The starting design is a 123-residue nanobody modelled against large ribosomal subunit protein bL25 from Enterobacterales.

Target sequence: MFTINAMKRTSKGKGSNRRLRASNKFPAVIYGGKESAIPITLEQETLINIQKNIDFYREILKLVVDNQEIKVKVQAVQRHPFKPKFYHIDFIRI

Starting design: EVQLVESGGGLVQPGRSLTLSCAASGFDIGGYSMGWYRQAPGKQRELVAAIGLIRTKYADSVKGRFTISRDNAKNSIYLQMNSLRPEDTALYYCAIIGASWADIDGDDGDNYWGQGTQVTVSS

Computed backbone of the complex, before any changes:
């Protein structure tokens, strides 16, 4: 089971997300279940290394946000196929 | 080279069915959000159906009539279109979806598009 540290973000939208990507980070979101969506930031290098294992896309993951563990699965991945960087990941609560 | 090749379009009568296919090459679709969009003459391109790893999403205008599916072994997605209507006439595109499914981030990336396949529903 993968455990991934994430930072909450308060800024949203295209301009803010573009600035994150310039800092080798990218936006993601945790949604589903009965709780509100949590917008987060992830480190590009960390996720690129983890996703080399195909089980990243298949298994339940733990996201650690403000010292709270949240069980999720990858719902959707946004990236350009020619550029192996992530633009965004949608995580769904398990 | 990344390619999306749509097929299965054609001319059909109202009330009939078609299945669209999108064969992907140059990458494995299994970690991507994929979908079908359509563009009718004089209109903006609109999402028809999307398929993620866990859930699907449909435009209200096609719910109950269209079904998106994924076959990772064939590296393909499909759109089963039942009970076709003249207003379904459009150029249908397969896409790698770049936008988040959560509305809070808005349109956060560009789609990667196939060339499209024409569907014409007419008497």
């Amino acid at each position: 089971m993968f455990t991934i540290n994430a930072m909450k973000r308060t800024s949203k939208g295209k301009g803010s997300n573009r600035r994150l990507r310039a800092s080798n980070k990218f936006p993601a979101v945790i949604y589903g279940g009965k709780e509100s969506a949590i917008p987060i930031t992830l480190e590009q290098e960390t996720l690129i290394n983890i996703q080399k294992n195909i089980d990243f896309y298949r298994e339940i993951l733990k996201l650690v946000v403000d010292n709270q563990e949240i069980k999720v699965k990858v719902q959707a991945v946004q990236r350009h196929p020619f550029k192996p960087k992530f633009y965004h990941i949608d995580f769904i609560r398990i | 080279e990344v390619q999306l090749v749509e097929s299965g379009g054609g001319l059909v009568q109202p009330g009939r069915s078609l299945t669209l296919s999108c064969a992907a090459s140059g990458f494995d679709i299994g970690g991507y959000s994929m979908g079908w969009y359509r563009q009718a003459p004089g209109k903006q391109r609109e999402l028809v159906a999307a398929i993620g790893l866990i859930r699907t999403k449909y435009a209200d205008s096609v719910k109950g009539r269209f079904t998106i599916s994924r076959d990772n072994a064939k590296n393909s997605i499909y759109l089963q279109m039942n009970s076709l209507r003249p207003e379904d006439t459009a150029l249908y595109y397969c896409a790698i979806i770049g936008a988040s499914w959560a509305d809070i981030d808005g349109d956060d990336g560009d789609n990667y598009w196939g060339q499209g396949t024409q569907v014409t529903v007419s008497s």

Residues are numbered sequentially along each chain, not by an antibody scheme. All structures here are computed, and each substitution's effect is inferred from the predicted interface rather than measured.

The binder's CDR2 lies along a target strand, with L53, I54 and R55 gathered around target Q75. In CDR1, Y32 hydrogen-bonds to target R79. In CDR3, S100 and W101 reach target A76, H88 and D90, while binder V2, I96 and Y112 rest against the target loop carrying P81 and F82. Each step alters the best design so far, called the parent sequence.

## Step 1: Y32→W

Problem: What does the larger aromatic ring of Y32→W do in CDR1?

Solution: It makes a far poorer predicted binder, so Y32 stays. Tyrosine lies against target R79 and hydrogen-bonds to it, whereas the tryptophan variant cannot be placed reliably. The indole may be too bulky for this spot.

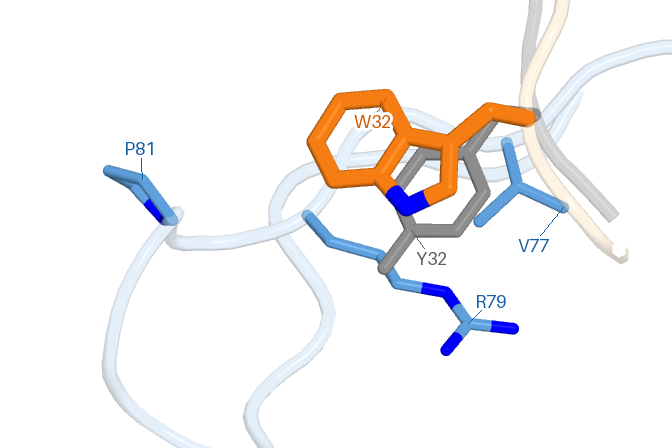
Y32→W near target V77, R79 and P81, with the old side chain gray, the new one orange and target residues blue. Each close-up shows one of several predicted models, with close polar atoms joined by dashes; some don't hold up in repeat predictions, and the text doesn't count them.

## Step 2: G52→N/D107→Q

Problem: How does the design fare with G52→N/D107→Q, in CDR2 and CDR3?

Solution: This far poorer predicted binder is dropped. In the parent sequence, G52 only grazes target Q75, as D107 does target K14. The variant has no dependable modelled position, so the contacts cannot show which substitution is responsible.

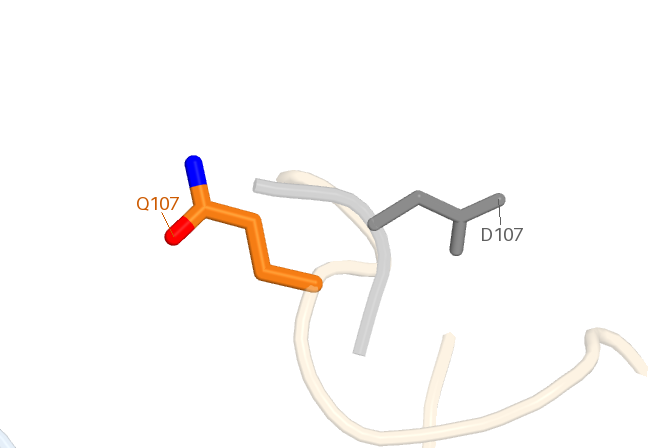
D107→Q laid onto the parent's pose, with no target residue near enough to draw.

## Step 3: Y32→E/R55→K/A99→T

Problem: What comes of changing each CDR at once, with Y32→E/R55→K/A99→T?

Solution: The result is a better predicted binder and becomes the parent sequence. E32 forms a salt bridge with target R79, hydrogen-bonds to its backbone and touches target V77 and Q78. K55 keeps arginine's contacts, and T99, like alanine, just brushes target Q78. Binder D28 and G31 gain backbone hydrogen bonds to the same strand, while I96 leaves target P81. Pairing opposite charges looks favorable, but no single substitution can be credited.

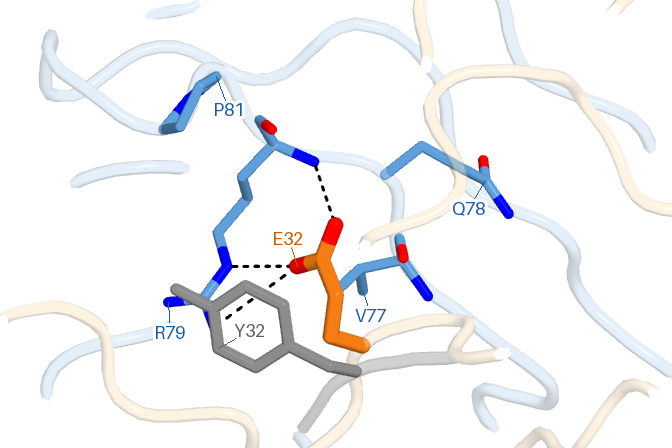
Y32→E beside target V77, Q78, R79 and P81.

## Step 4: S33→T

Problem: Does the extra methyl group of S33→T matter in CDR1?

Solution: Yes, it gives a better predicted binder and is carried forward. T33 keeps serine's backbone pairing with target V77 and its hydrogen bond to target Q78, and adds a bond to the V77 backbone. Some packing is lost elsewhere, but the branched side chain may hold its hydroxyl in a more useful orientation.

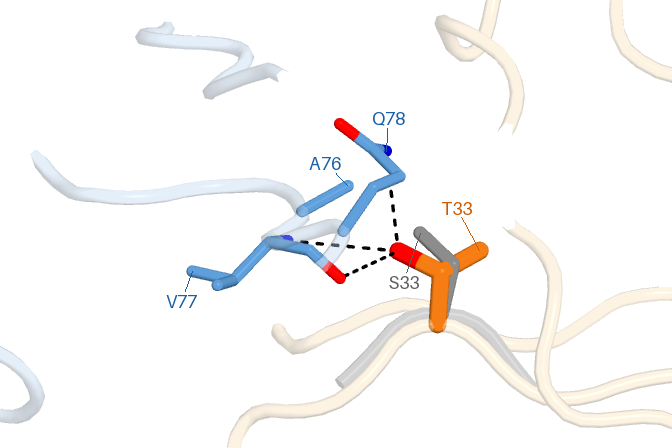
S33→T beside target A76, V77 and Q78.

## Step 5: S100→D

Problem: What happens when S100→D adds a negative charge to CDR3?

Solution: The design becomes a much poorer predicted binder, and serine is retained. S100 sits against target H88, but with aspartate no convincing complex emerges. Repulsion from nearby target D90 is a plausible cause.

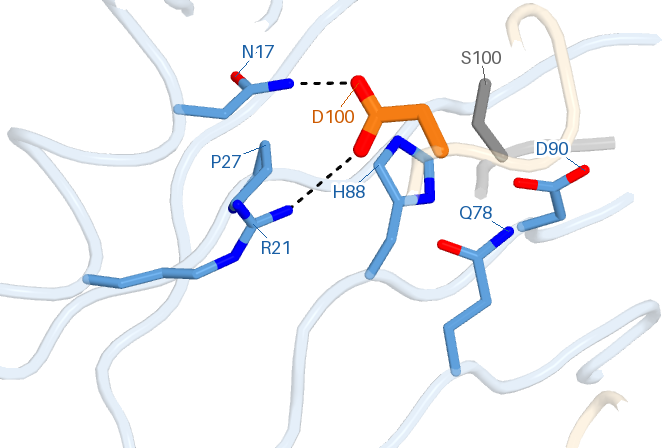
S100→D among target N17, R21, P27, Q78, H88 and D90.

## Step 6: G98→R

Problem: How does CDR3 respond to the long, basic side chain of G98→R?

Solution: A far poorer predicted binder results, leaving the parent sequence unchanged. Glycine hardly reaches target Q78 and Y87, whereas arginine lies against Y87 and hydrogen-bonds to the backbone of target R79. These gains do not explain the outcome, though a positive charge beside R79 may be costly.

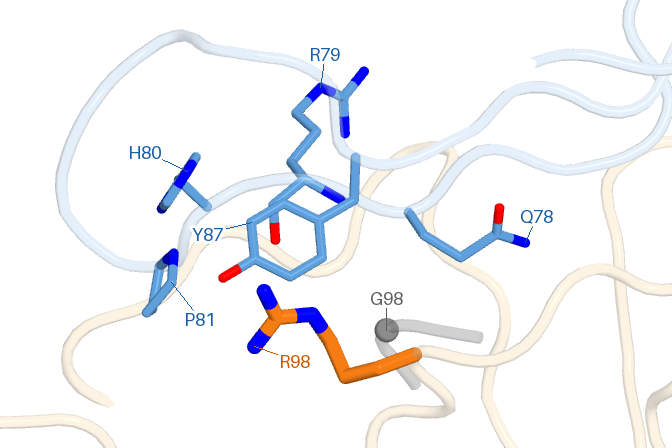
G98→R near target Q78, R79, H80, P81 and Y87.

## Step 7: I54→V/S100→N

Problem: What is the effect of I54→V/S100→N, which shortens a CDR2 side chain and enlarges one in CDR3?

Solution: The pair makes a much poorer predicted binder and is set aside. I54 contacts target Q75 and S100 contacts target H88, but the variant's placement is uncertain. Together with step 5, this suggests little room at position 100, although valine may share the blame.

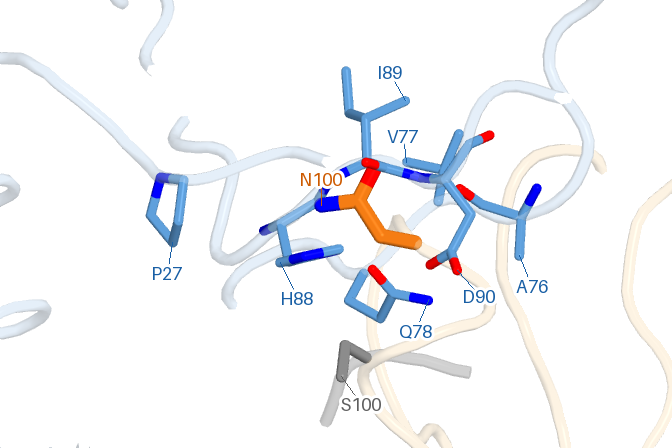
S100→N laid onto the parent's pose, near target P27, A76, V77, Q78, H88, I89 and D90.

## Step 8: E32→L

Problem: What follows when E32→L replaces a CDR1 charge with a hydrophobic group?

Solution: The variant is about as good a predicted binder, and E32 stays. Leucine still leans on target R79 but loses the salt bridge and hydrogen bond. Binder I96, D107 and D110 gain contacts with target P81, K14 and R21, respectively. Either these compensate, or the original salt bridge contributes little.

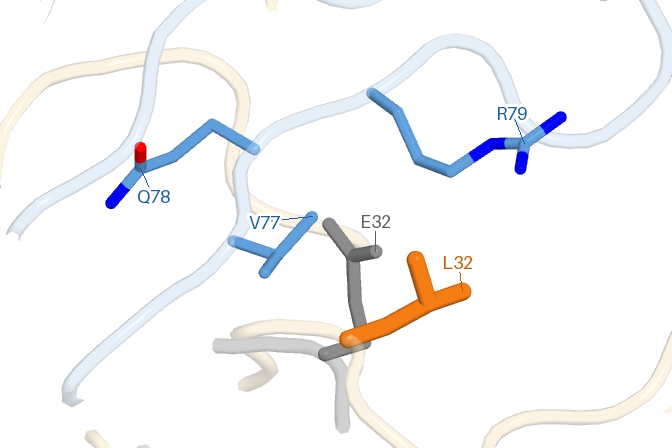
E32→L beside target V77, Q78 and R79.

## Step 9: G98→Y

Problem: How does an aromatic ring, from G98→Y, suit CDR3?

Solution: It yields a far poorer predicted binder and is not kept. Glycine's faint contact with target Q78 and Y87 gives way to a complex too uncertain to interpret. A broad, rigid ring may not fit there.

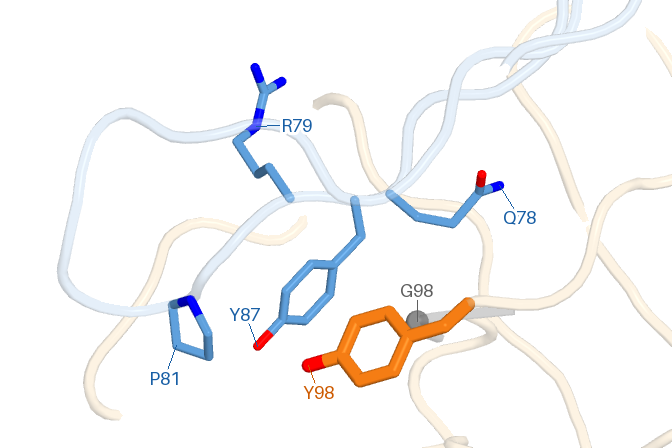
G98→Y near target Q78, R79, P81 and Y87.

## Step 10: I54→Q/G98→I

Problem: Where does I54→Q/G98→I, in CDR2 and CDR3, leave the design?

Solution: It is a much poorer predicted binder, so neither substitution is adopted. Q54 keeps the contacts with target Q75 and adds a hydrogen bond to the backbone of target V74, while I98 settles against target Y87. The contacts do not account for the decline, and either substitution could cause it.

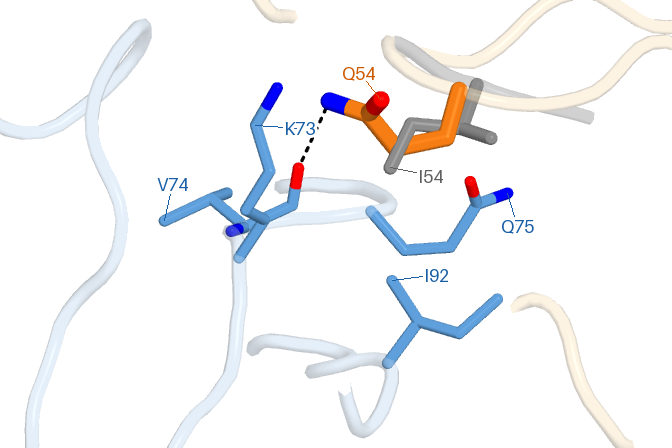
I54→Q beside target K73, V74, Q75 and I92.

## Step 11: I97→Y

Problem: What does I97→Y, trading a branched side chain for a ring, do in CDR3?

Solution: A far poorer predicted binder emerges, and I97 remains. Isoleucine only skims target Q78, yet the variant lacks a reliable binding position. This residue may support the shape of CDR3 more than the interface itself.

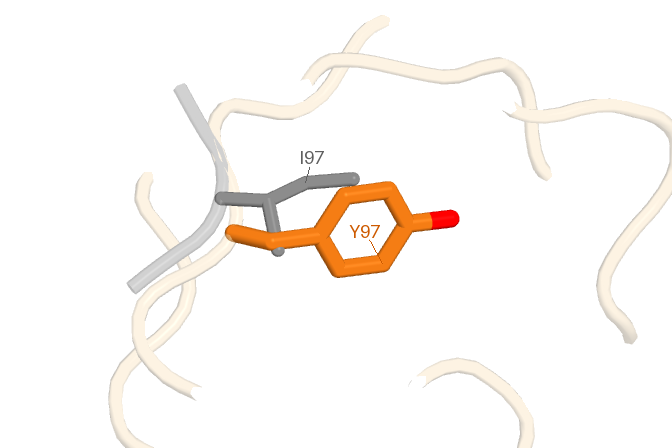
I97→Y, with no target residue near enough to draw.

## Step 12: G98→M/A102→L

Problem: How do the larger hydrophobic side chains of G98→M/A102→L fare in CDR3?

Solution: Together they give a better predicted binder, the new parent sequence. M98 reaches further than glycine to lie against target R79 and Y87. Where A102 only brushes target D90, L102 meets target V29 and Y31, a suitable surface for leucine. Binder T99 and S100 also gain hydrogen bonds to target Q78 and D90, respectively. Both substitutions may help, but this step does not separate them.

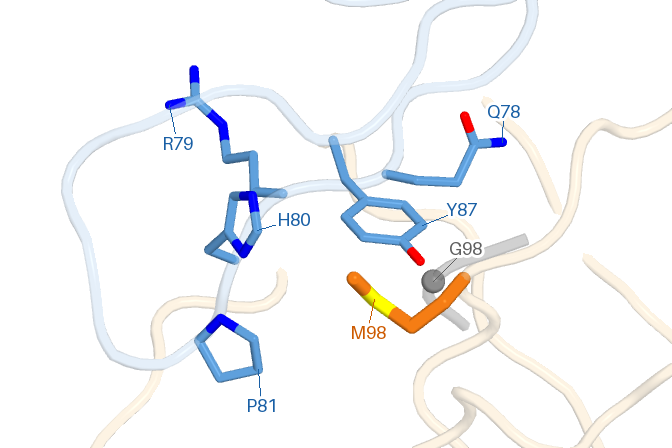
G98→M near target Q78, R79, H80, P81 and Y87.

## Step 13: K55→R

Problem: Does K55→R, exchanging basic residues in CDR2, make a difference?

Solution: The two designs are comparable predicted binders, so K55 stays. Both residues touch target Q75 and make a backbone hydrogen bond with it. Arginine also reaches target I92, apparently to little effect.

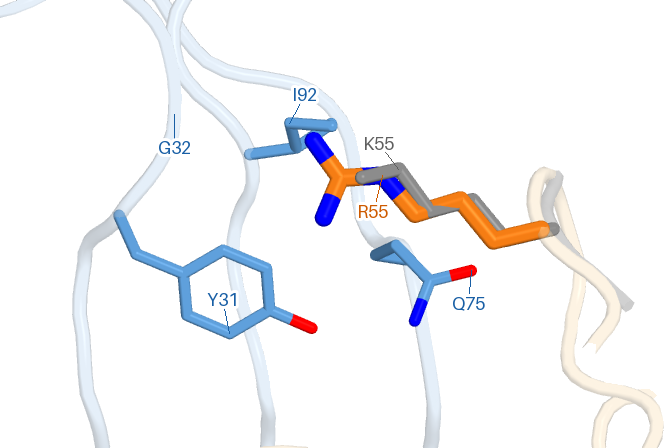
K55→R near target Y31, G32, Q75 and I92.

## Step 14: L102→D/D110→V

Problem: What if L102→D/D110→V moves a negative charge along CDR3?

Solution: The variant is a far poorer predicted binder and is discarded. It removes the leucine covering target V29 and Y31 and the aspartate hydrogen-bonded to target Y87, and no trustworthy arrangement is found. A charge probably suits that hydrophobic patch badly, though losing D110 may matter too.

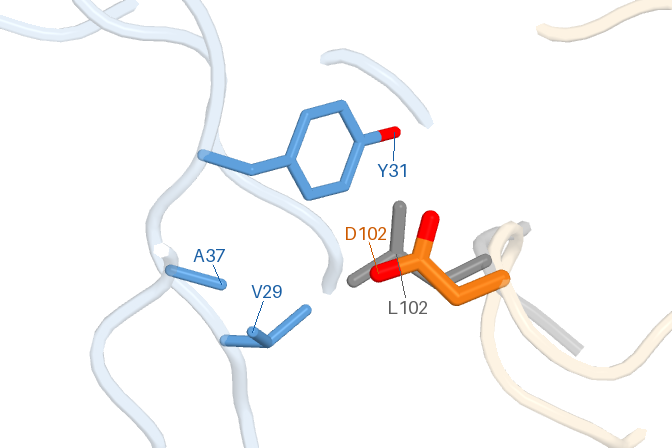
L102→D near target V29, Y31 and A37.

## Step 15: M98→G/W101→F/D110→Y

Problem: What results from reworking CDR3 with M98→G/W101→F/D110→Y?

Solution: This is a poorer predicted binder, and the parent sequence stands. G98 gives up methionine's packing against target R79 and Y87. F101 keeps the backbone hydrogen bond to target D90 but loses tryptophan's packing with target Y31, A76 and D90. Y110 touches target Y87 without aspartate's hydrogen bond. Each loss could contribute.

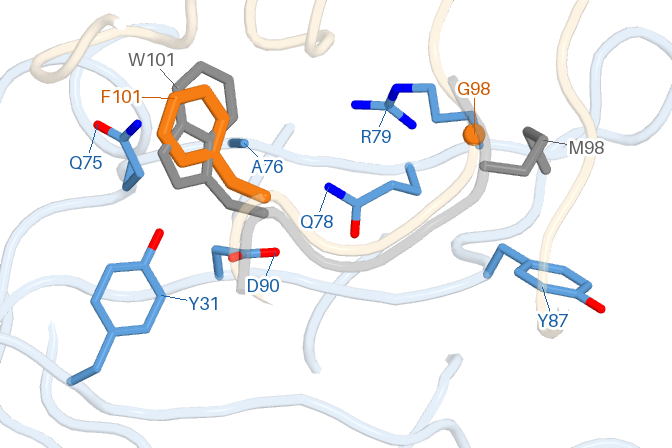
W101→F and M98→G among target Y31, Q75, A76, Q78, R79, Y87 and D90.

## Step 16: E32→Y

Problem: How does E32→Y, restoring the starting CDR1 residue, fare in this background?

Solution: It produces a better predicted binder and is carried forward. Tyrosine gives up the salt bridge and hydrogen bond with target R79 but spans both R79 and P81. Binder I96 regains target P81 and M98 reaches target H80, although T33 loses its bond to target Q78. Packing seems to outweigh charge pairing here, a reason not to assume glutamate drives the gain in step 3.

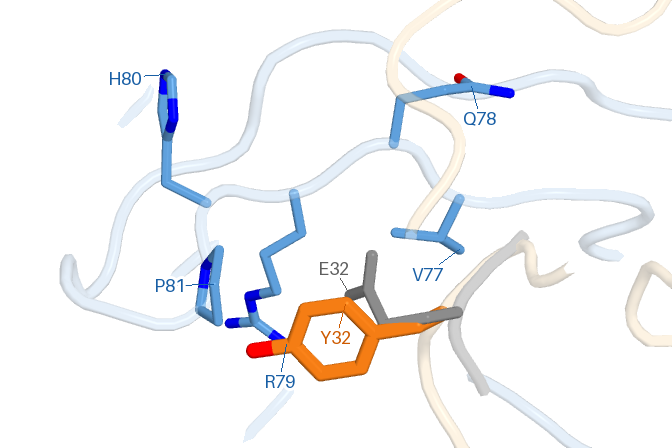
E32→Y beside target V77, Q78, R79, H80 and P81.

## Step 17: I96→M

Problem: What does the unbranched side chain of I96→M do at the base of CDR3?

Solution: It makes a much poorer predicted binder, so I96 is kept. Both residues touch target P81, but binder L53, D107 and Y112 lose their contacts with target Y57, K14 and F82, respectively. Such scattered losses suggest that isoleucine helps position the binder as a whole.

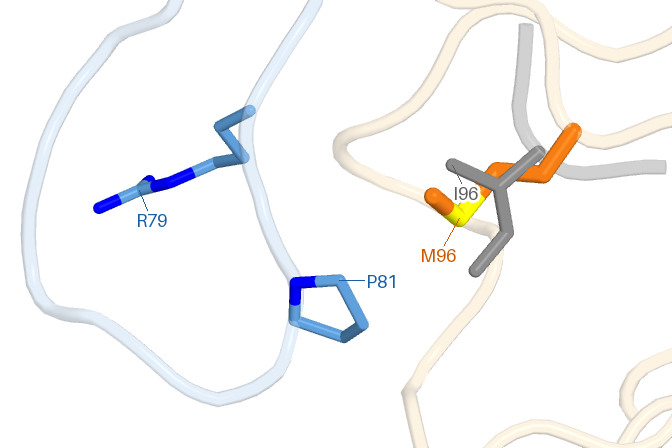
I96→M near target R79 and P81.

## Step 18: M98→T

Problem: How does the shorter, polar side chain of M98→T serve in CDR3?

Solution: The variant is a poorer predicted binder, and M98 stays. Threonine keeps contact with target Y87 but not R79 or H80. Binder S100 also loses its bond to target D90, and W101 leaves target Y31. Methionine's reach appears to matter.

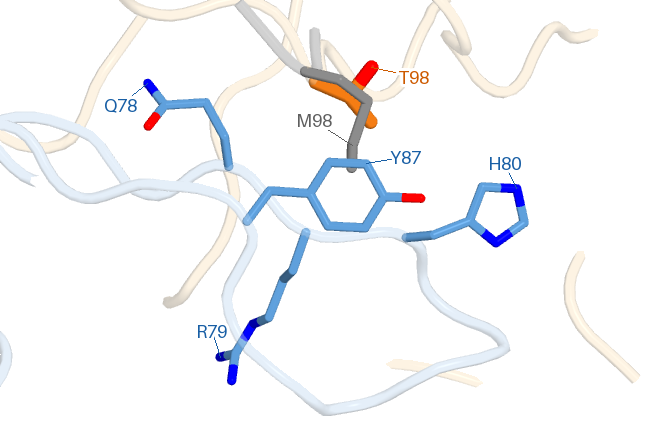
M98→T near target Q78, R79, H80 and Y87.

## What the predictions favor

The best design comes from step 16 and is a far better predicted binder than the start, differing by S33→T/R55→K/G98→M/A99→T/A102→L.

Final design: EVQLVESGGGLVQPGRSLTLSCAASGFDIGGYTMGWYRQAPGKQRELVAAIGLIKTKYADSVKGRFTISRDNAKNSIYLQMNSLRPEDTALYYCAIIMTSWLDIDGDDGDNYWGQGTQVTVSS

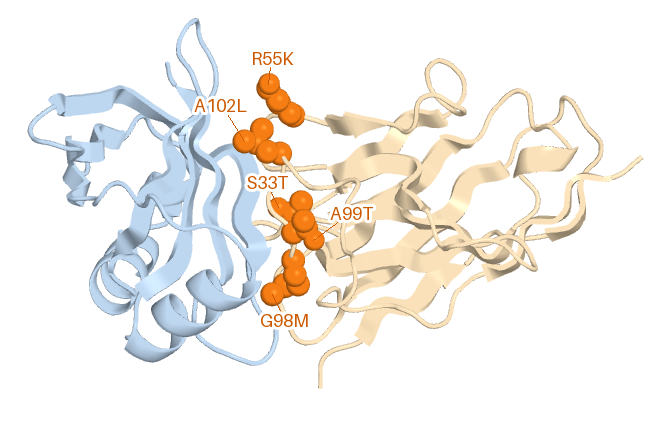
The final complex, with the target pale blue, the binder pale orange and side chains that differ from the start as orange spheres.

The predictions favor a binder that follows the target strand from K73 to R79 with backbone hydrogen bonds, here through L53, I54, K55, T33 and T99. Threonine is preferred to serine at binder position 33, while lysine and arginine serve equally at 55.

Around that strand, they favor well-fitted packing. Target R79, H80, P81 and Y87 are best met by tyrosine at binder position 32, isoleucine at 96 and a long, flexible, uncharged methionine at 98. Binder W101 and L102 cover the surface around target Y31, though neither is tested alone. A small serine suits position 100, beside target H88 and D90.

The predictions disfavor tryptophan at binder position 32, methionine at 96, tyrosine at 97, aspartate at 100, and arginine, tyrosine or threonine at 98. A negative charge at 102 is also suspect, although that evidence comes from a paired substitution.